Mutating a nanobody against a Chloroflexota nucleotidyltransferase

The target is a nucleotidyltransferase family protein from a Chloroflexota bacterium: MLAAVILAAGGSSRMGRPKQLLKFRGTSLLRRAIDTAQAVPTDQVIVVLGHAADQLLLECQPTNATVVLNDQWMEGVSTSLRGGLAAVSSEARGVFIYPADMPLVTPEALRELAHRQWVSGRPAAMTEAGGVRGVPVFITRSLFPALMIQEGDVGGAQYLRAHPESVEAVHFNDPDLVRDVDRPEDYARLLELDPDAEFA

The starting nanobody, numbered sequentially along its chain, is: QVQLQESGGGLVQAGGSLRLSCAASGSGFSIYNAGWYRQAPGKQRELVAAILNDGSTIYANSVKGRFTISRDNAANTVYLQMNSLKPEDTAVYYCNVLARISRRLLLAYWGQGTQVTVSS

The two are predicted to dock like this:
């Protein structure tokens, strides 16, 4: 059994509106992240919401995703990670973790992370693309206790970078795989890939 | 575990009214958000109306002014009053409830659906 934790609790101060609701190819970034996790497939999709949660809940309701509300989201990503991991089914051997603002993550990339973790025997796998190591990551249950005690802005990727002995680094040739949307110009670049883009 | 039972569907002439009900049963939950979705043959399921935790409501443009969503938290029941019905409203109507299971955990539940048929 595999789970996914989609981190969507952060504010969107640089965007001026909830970036999780921005559309790409007809679907919100949040809905795309949920759809990607379901297409792996995963047996449980968990979405962690915080800022603007009530607006975002409408994207989650039709998907059967488990929703975790994090009212401590301003205290750092570790609070969202703890909330998400606490909701993972006891039957899951491991969990994918990635933010909703990475719309080009694919089910194939997630499958490769889980496969490489299994073959390597290490407790985690993490993405290496565009010259950096980061999210998405795949983390086995053996690492949950260490992640549950992290504080501040320490998420799954930050923890794994500090503990490379526990991690299978998985290289992907396409740097777009890990492109995030944080500023309006990031979204504008994303829309260059969308034949159905509309002006808001 | 939460179970949803819809009622109130049926056959009605154009211009008529129906009131759909969705009763949520089970223990250890409260209704956070609720909504009604519909699916016509050959079409995707679409949102008709939602009522949020803060009491605010959302309606599809095609039903604004004709449909009213409401909830009775004491009875764990969600309603859809449908007035001025049109043949285009013909669909299976599904109740969707986002239930709060614990302080931070929300789970979505679906009813089995109730048929609404509007004859011309």
């Amino acid at each position: 059994m595999l789970a996914a934790v989609i981190l969507a609790a952060g504010g969107s101060s640089r965007m001026g509106r909830p970036k999780q609701l921005l559309k790409f190819r007809g679907t919100s970034l949040l809905r795309r992240a949920i759809d990607t996790a379901q297409a792996v497939p995963t047996d449980q999709v968990i979405v962690v919401l915080g800022h603007a949660a009530d607006q975002l809940l409408l994207e989650c309701q039709p998907t059967n995703a488990t929703v975790v509300l994090n009212d401590q989201w301003m205290e750092g990503v570790s609070t969202s990670l703890r909330g998400g991991l606490a909701a993972v089914s006891s039957e899951a051997r491991g969990v994918f973790i990635y933010p909703a603002d990475m719309p080009l993550v694919t089910p194939e990339a997630l499958r490769e992370l889980a496969h490489r973790q299994w073959v390597s025997g290490r407790p985690a796998a993490m993405t290496e693309a565009g010259g950096v190591r980061g999210v998405p990551v795949f983390i086995t249950r053996s690492l949950f206790p260490a992640l549950m005690i992290q504080e501040g802005d320490v998420g799954g990727a930050q923890y794994l970078r500090a503990h490379p002995e526990s991690v299978e680094a998985v290289h992907f040739n396409d740097p777009d795989l890990v492109r995030d949307v944080d500023r309006p110009e990031d979204y504008a670049r994303l829309l260059e890939l969308d034949p159905d883009a509309e002006f808001a | 575990q939460v179970q949803l039972q819809e009622s109130g569907g049926g056959l009605v002439q154009a211009g008529g009214s129906l009131r759909l009900s969705c009763a949520a049963s089970g223990s250890g939950f409260s209704i956070y958000n609720a909504g009604w979705y519909r699916q016509a043959p050959g079409k995707q399921r679409e949102l008709v109306a939602a009522i949020l935790n803060d009491g605010s409501t959302i309606y599809a443009n095609s039903v604004k002014g004709r449909f009213t969503i409401s909830r009775d938290n004491a009875a764990n029941t969600v309603y859809l009053q449908m007035n001025s019905l049109k043949p285009e409203d013909t669909a299976v109507y599904y109740c969707n409830v986002l239930a709060r299971i614990s302080r931070r955990l929300l789970l979505a539940y679906w009813g089995q659906g109730t048929q609404v048929t509007v004859s011309s």

All structures and binding effects here are model predictions, and experiments might show otherwise.

Step 1. Problem: The binder's CDR3 Leu105 rests on target Thr66, while its Leu106 packs against Leu57, Val67 and Leu69 and shares a backbone hydrogen bond with Val67. Is L105F with L106A a gain or a loss for binding? Solution: A large predicted loss. No reliable binding arrangement emerges. Alanine probably leaves the hydrophobic patch uncovered, though either mutation could be responsible.

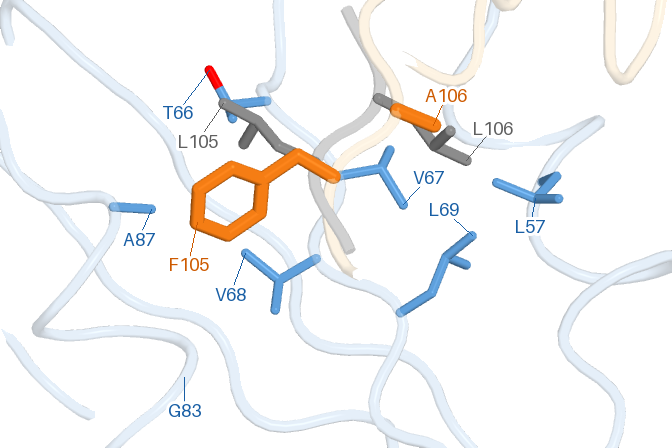
L105F and L106A with target Leu57, Thr66, Val67 and Leu69; old side chains are gray, new ones orange and target residues blue. Dashes in these pictures mark polar contacts in a single prediction; some don't hold up in repeat predictions, and the text doesn't count them.

Step 2. Problem: The binder's CDR3 Ala108 only grazes target Gln61 and Asn64. Would you expect A108I to destabilise the complex? Solution: No, the complex is predicted to be stabilised, and this becomes the best design so far. Ile108 packs against target Cys60, Gln61, Thr63 and Ala65, apparently filling vacant space. The binder's framework Trp110 also gains a hydrogen bond to the Thr63 backbone.

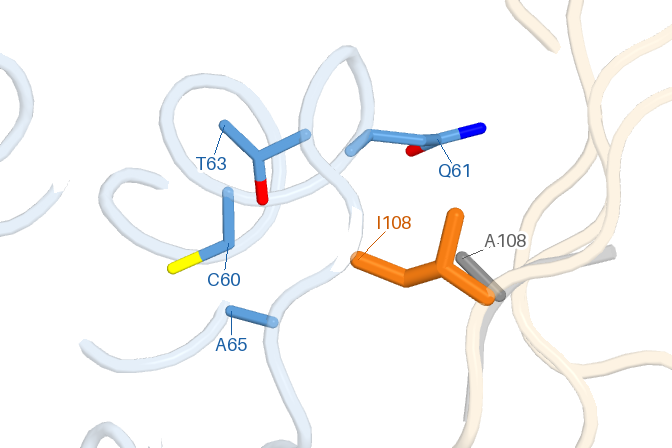
A108I with target Cys60, Gln61, Thr63 and Ala65.

Step 3. Problem: The binder's CDR3 Arg100 skims target Leu69, and its Leu105 now lies loosely by Thr66, Val67, Val68 and Ala87. Would R100S with L105Y lose grip on the target? Solution: Yes, its predicted grip loosens greatly, so the pair is dropped. Ser100 makes no lasting contact, while Tyr105 packs against target Val68 and Ala87. These contacts leave the loss unexplained.

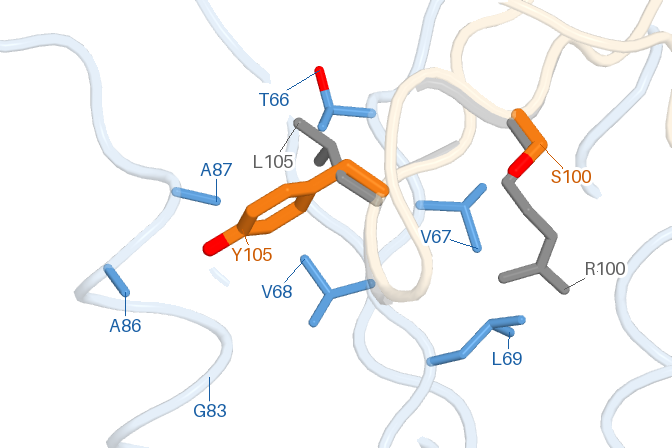
R100S and L105Y with target Thr66, Val68, Leu69 and Ala87.

Step 4. Problem: The binder's Ile108 sits against target Cys60, Gln61, Thr63 and Ala65. Would I108M be a step backward? Solution: Yes, predicted binding worsens sharply, and isoleucine stays. Methionine keeps only Cys60 and Gln61, and binder Trp110 loses its bond to Thr63. A flexible, unbranched chain seems to fit this site poorly.

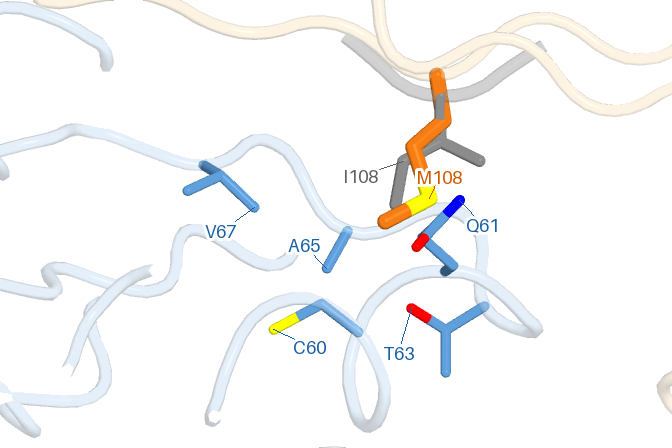
I108M with target Cys60, Gln61, Thr63 and Ala65.

Step 5. Problem: The binder's CDR2 Ile58 packs against target Leu58, and its Leu105 brushes Thr66, Val67, Val68 and Ala87. Could you help me understand how I58T with L105W affects recognition? Solution: Predicted recognition suffers badly, and neither is kept. Trp105 reaches target Val68, Ala86 and Ala87, but Thr58 hardly meets Leu58. Lost hydrophobic contact, the bulky ring or both may be to blame.

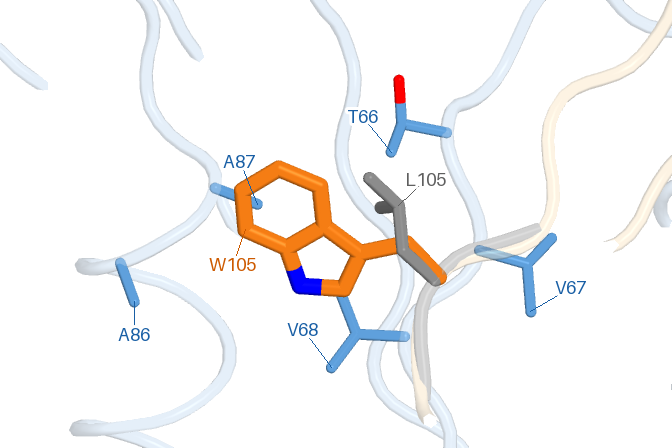
L105W with target Val68, Ala86 and Ala87.

Step 6. Problem: The binder's CDR3 Leu98 lies against target Leu57 and Gln61. How does L98S alter recognition? Solution: Recognition is predicted to worsen greatly, so the mutation is discarded. The binder finds no dependable placement, probably because small, polar serine cannot replace the nonpolar packing on the target's helix.

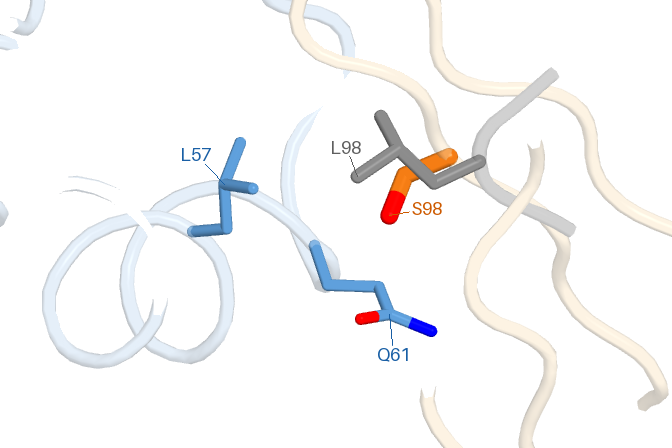
L98S, superposed on the earlier design, with target Leu57 and Gln61.

Step 7. Problem: The binder's Leu98 contacts target Leu57 and Gln61, and its CDR3 Leu107 rests on Thr66. In your view, is L98V with L107K a gain or a loss? Solution: A large predicted gain, and both join Ile108 in the best design so far. Val98 retains both contacts, while Lys107 only grazes Thr66. Compact valine may fit better, or lysine may suit a position open to water; their contributions cannot be separated.

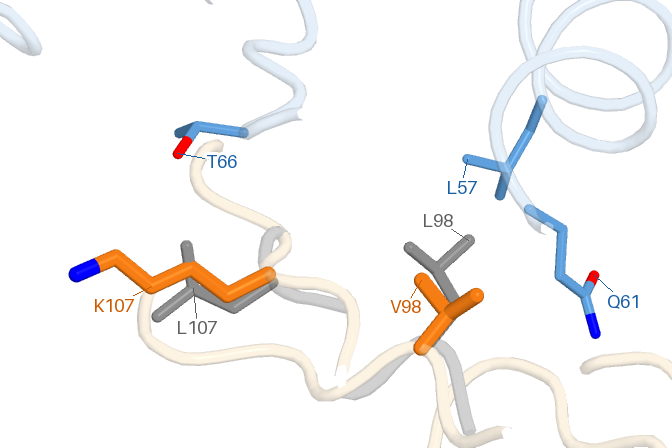
L98V and L107K with target Leu57, Gln61 and Thr66.

Step 8. Problem: The binder's CDR1 Tyr32 hydrogen-bonds to target Asp54 and packs against Leu57, while its Leu106 covers Leu57, Val67 and Leu69. Would Y32R with L106K destabilise the complex? Solution: Yes, severely by prediction, and both are rejected. No trustworthy arrangement appears. Arginine could in principle pair with Asp54, but charges beside this hydrophobic patch are probably costly.

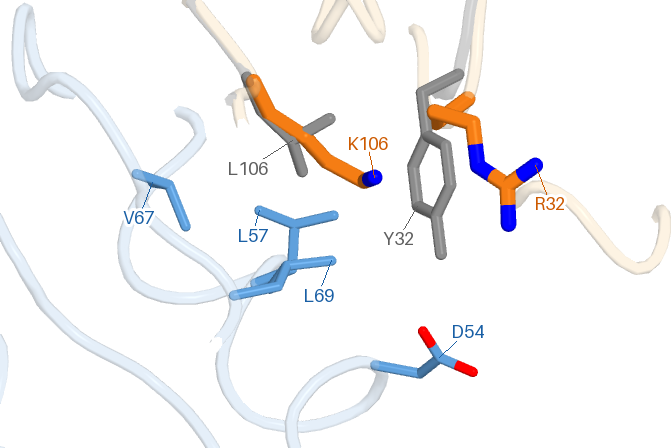
Y32R and L106K with target Asp54, Leu57, Val67 and Leu69.

Step 9. Problem: The binder's Ile58 touches target Leu58, and its Ile108 meets Cys60, Gln61 and Thr63. Would I58M with I108L lose grip? Solution: Yes, the modelled grip is far looser, so both isoleucines stay. Met58 preserves its contact, but Leu108 misses Thr63, and binder Trp110 loses its bonds to Thr63 and Asn64. The echo of step 4 suggests that shape at 108 matters, although I58M may contribute.

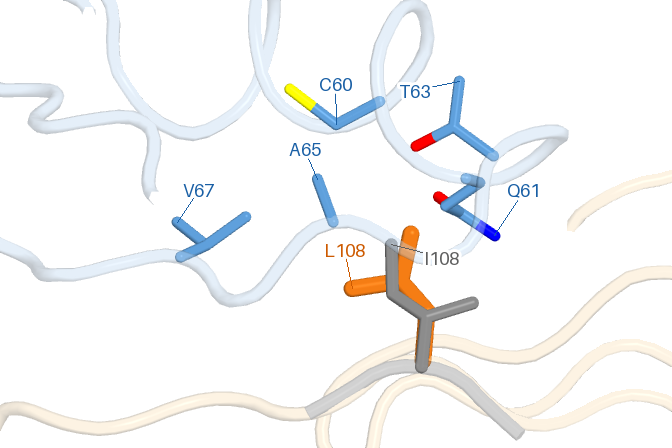
I108L with target Cys60, Gln61 and Thr63.

Step 10. Problem: In the best design so far, binder Leu105 packs against target Thr66. Would L105G be a step backward? Solution: Yes, predicted binding falls steeply, and leucine stays. Gly105 merely brushes target Val67. Removing the side chain sacrifices packing and may make this stretch of CDR3 too flexible.

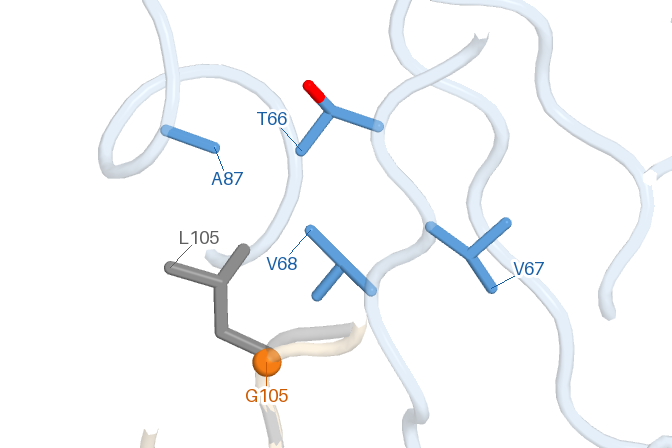
L105G with target Thr66 and Val67.

Step 11. Problem: The binder's Val98 contacts target Leu57 and Gln61, and its Ile108 contacts Cys60, Gln61 and Thr63. I wonder, what do V98L and I108V together do to recognition? Solution: Predicted recognition suffers greatly, and the pair is set aside. Leu98 keeps only Leu57. Val108 gains a backbone hydrogen bond with target Ala65 but loses Cys60, while binder Leu106 comes off Leu57 and Val67. The lost packing seemingly outweighs the new bond.

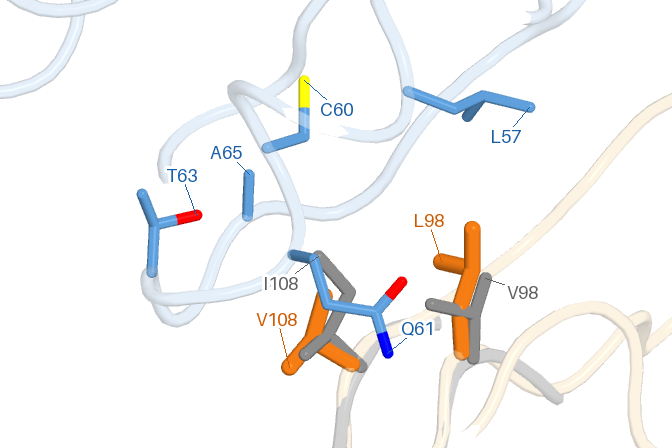
V98L and I108V with target Leu57, Cys60, Gln61 and Ala65.

Step 12. Problem: The binder's Leu105 rests on target Thr66, and its Leu106 on Leu57, Val67 and Leu69. How does L105V with L106N alter recognition? Solution: It is predicted to worsen sharply, so both leucines remain. Val105 only skims Thr66 and Val67. Asn106 preserves the backbone bond to Val67 but none of the packing, suggesting that backbone pairing alone is insufficient.

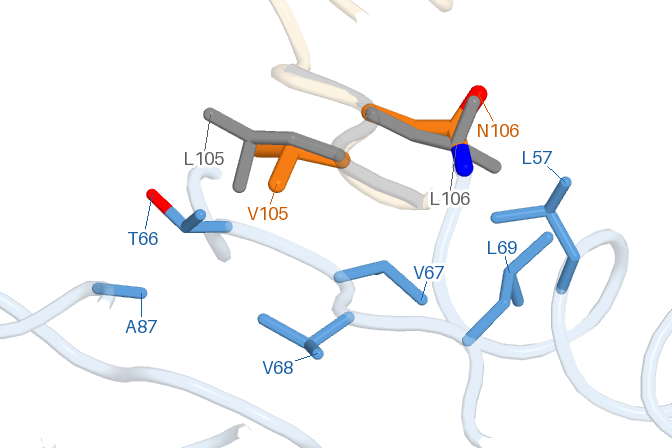
L105V and L106N with target Leu57, Thr66, Val67 and Leu69.

Step 13. Problem: The binder's Ile108 nestles against target Cys60, Gln61 and Thr63. Is I108P a gain or a loss? Solution: A large predicted loss, and it is not kept. Pro108 packs against Asn64 and Ala65 instead, and binder Trp110 loses its bonds to Thr63 and Asn64. The rigid ring probably cannot fill isoleucine's space and may distort the backbone.

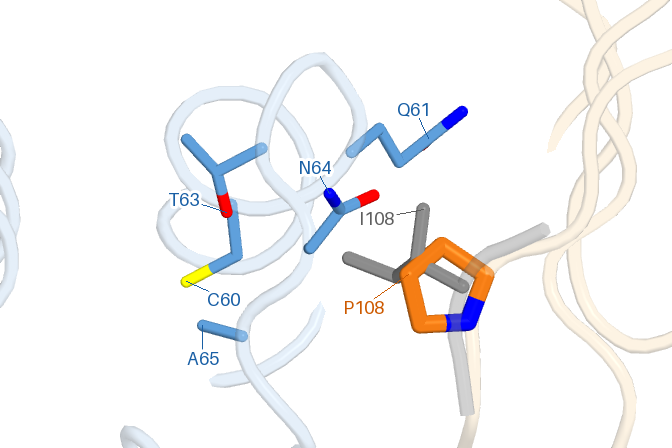
I108P with target Cys60, Gln61, Thr63, Asn64 and Ala65.

Step 14. Problem: The binder's Arg100 and Lys107 lightly touch target Leu69 and Thr66, respectively. Would R100N with K107Y destabilise the complex? Solution: Yes, strong destabilisation is predicted, and both are dropped. No convincing placement is found. Such faint original contacts do not explain this, though losing two positive charges could matter.

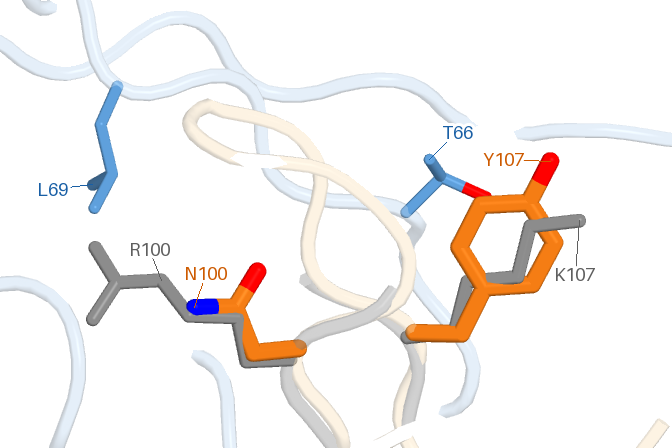
R100N and K107Y with target Thr66 and Leu69.

Step 15. Problem: The binder's Leu105 meets target Thr66, while its Leu106 spans Leu57, Val67 and Leu69. Would L105G with L106T lose grip? Solution: Yes, the predicted grip is much looser, and the pair is rejected. The binder docks differently, with Gly105 grazing target Gln72 and Thr106 hydrogen-bonding to Gln72 and Arg82. Removing both leucines probably unseats CDR3.

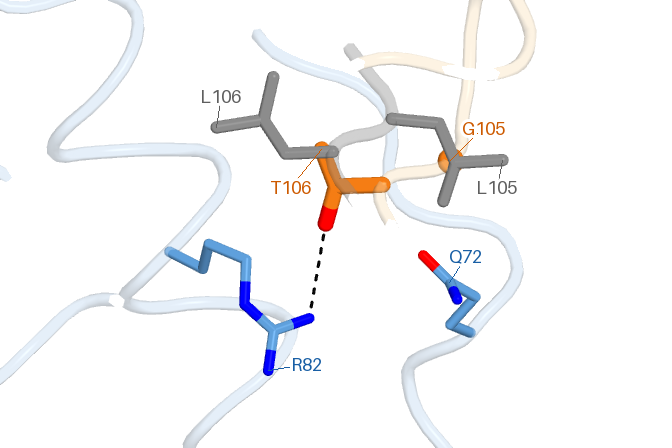
L105G and L106T, with the designs superposed, beside target Gln72 and Arg82.

Step 16. Problem: The binder's CDR1 Gly35 grazes target Gln61, while its CDR3 Arg104 forms a salt bridge with Asp71 and a backbone hydrogen bond with Leu69. Would G35T with R104Y be a step backward? Solution: Yes, predicted binding worsens, though less drastically, and neither is kept. Thr35 hydrogen-bonds to Gln61. Tyr104 retains the backbone bond, packs against Leu69 and Asp71, and hydrogen-bonds to Asp71. These additions may not repay the lost salt bridge and binder Ile108's lost contact with Thr63.

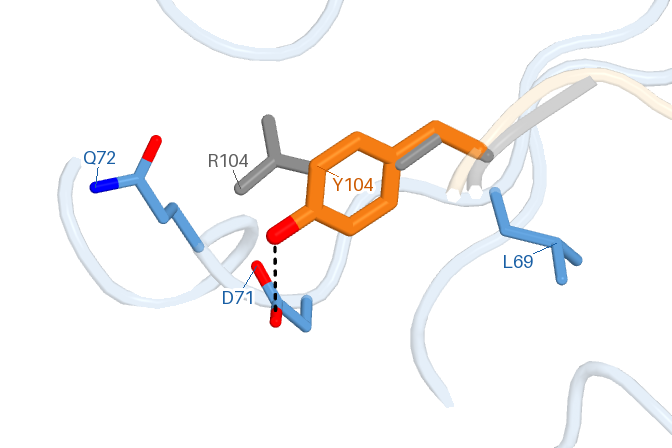
R104Y with target Leu69 and Asp71.

The best design overall comes from step 7, carries L98V, L107K and A108I, and is predicted to bind far better than the start: QVQLQESGGGLVQAGGSLRLSCAASGSGFSIYNAGWYRQAPGKQRELVAAILNDGSTIYANSVKGRFTISRDNAANTVYLQMNSLKPEDTAVYYCNVVARISRRLLKIYWGQGTQVTVSS

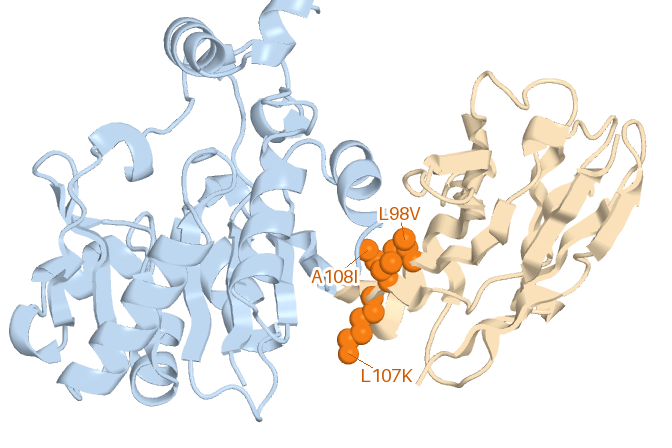
The final complex, with the target pale blue, the binder pale orange and side chains differing from the start as orange spheres.

The predictions favor a binder whose CDR3 pairs its backbone with target Val67 and Leu69 and supplies well-fitted aliphatic side chains. That means Leu106 over target Leu57, Val67 and Leu69, Leu105 on Thr66, and Ile108 against Cys60, Gln61 and Thr63. Binder position 98 favors a nonpolar residue facing Leu57 and Gln61, with valine best when accompanied by Lys107.

Around this core, the favored design sets Arg104 against target Asp71, Tyr32 against Asp54 and Leu57, and Asn33 and Asn96 against Gln61. Its Leu52 and Ile58 cover target Leu58, its Tyr37 and Trp110 cover Pro62, and Trp110 hydrogen-bonds to Thr63 and Asn64.

The predictions argue against serine at binder position 98, glycine at 105, and methionine or proline at 108. Evidence from paired mutations also discourages aromatics at 105, small or polar residues at 106, and other aliphatic shapes at 108.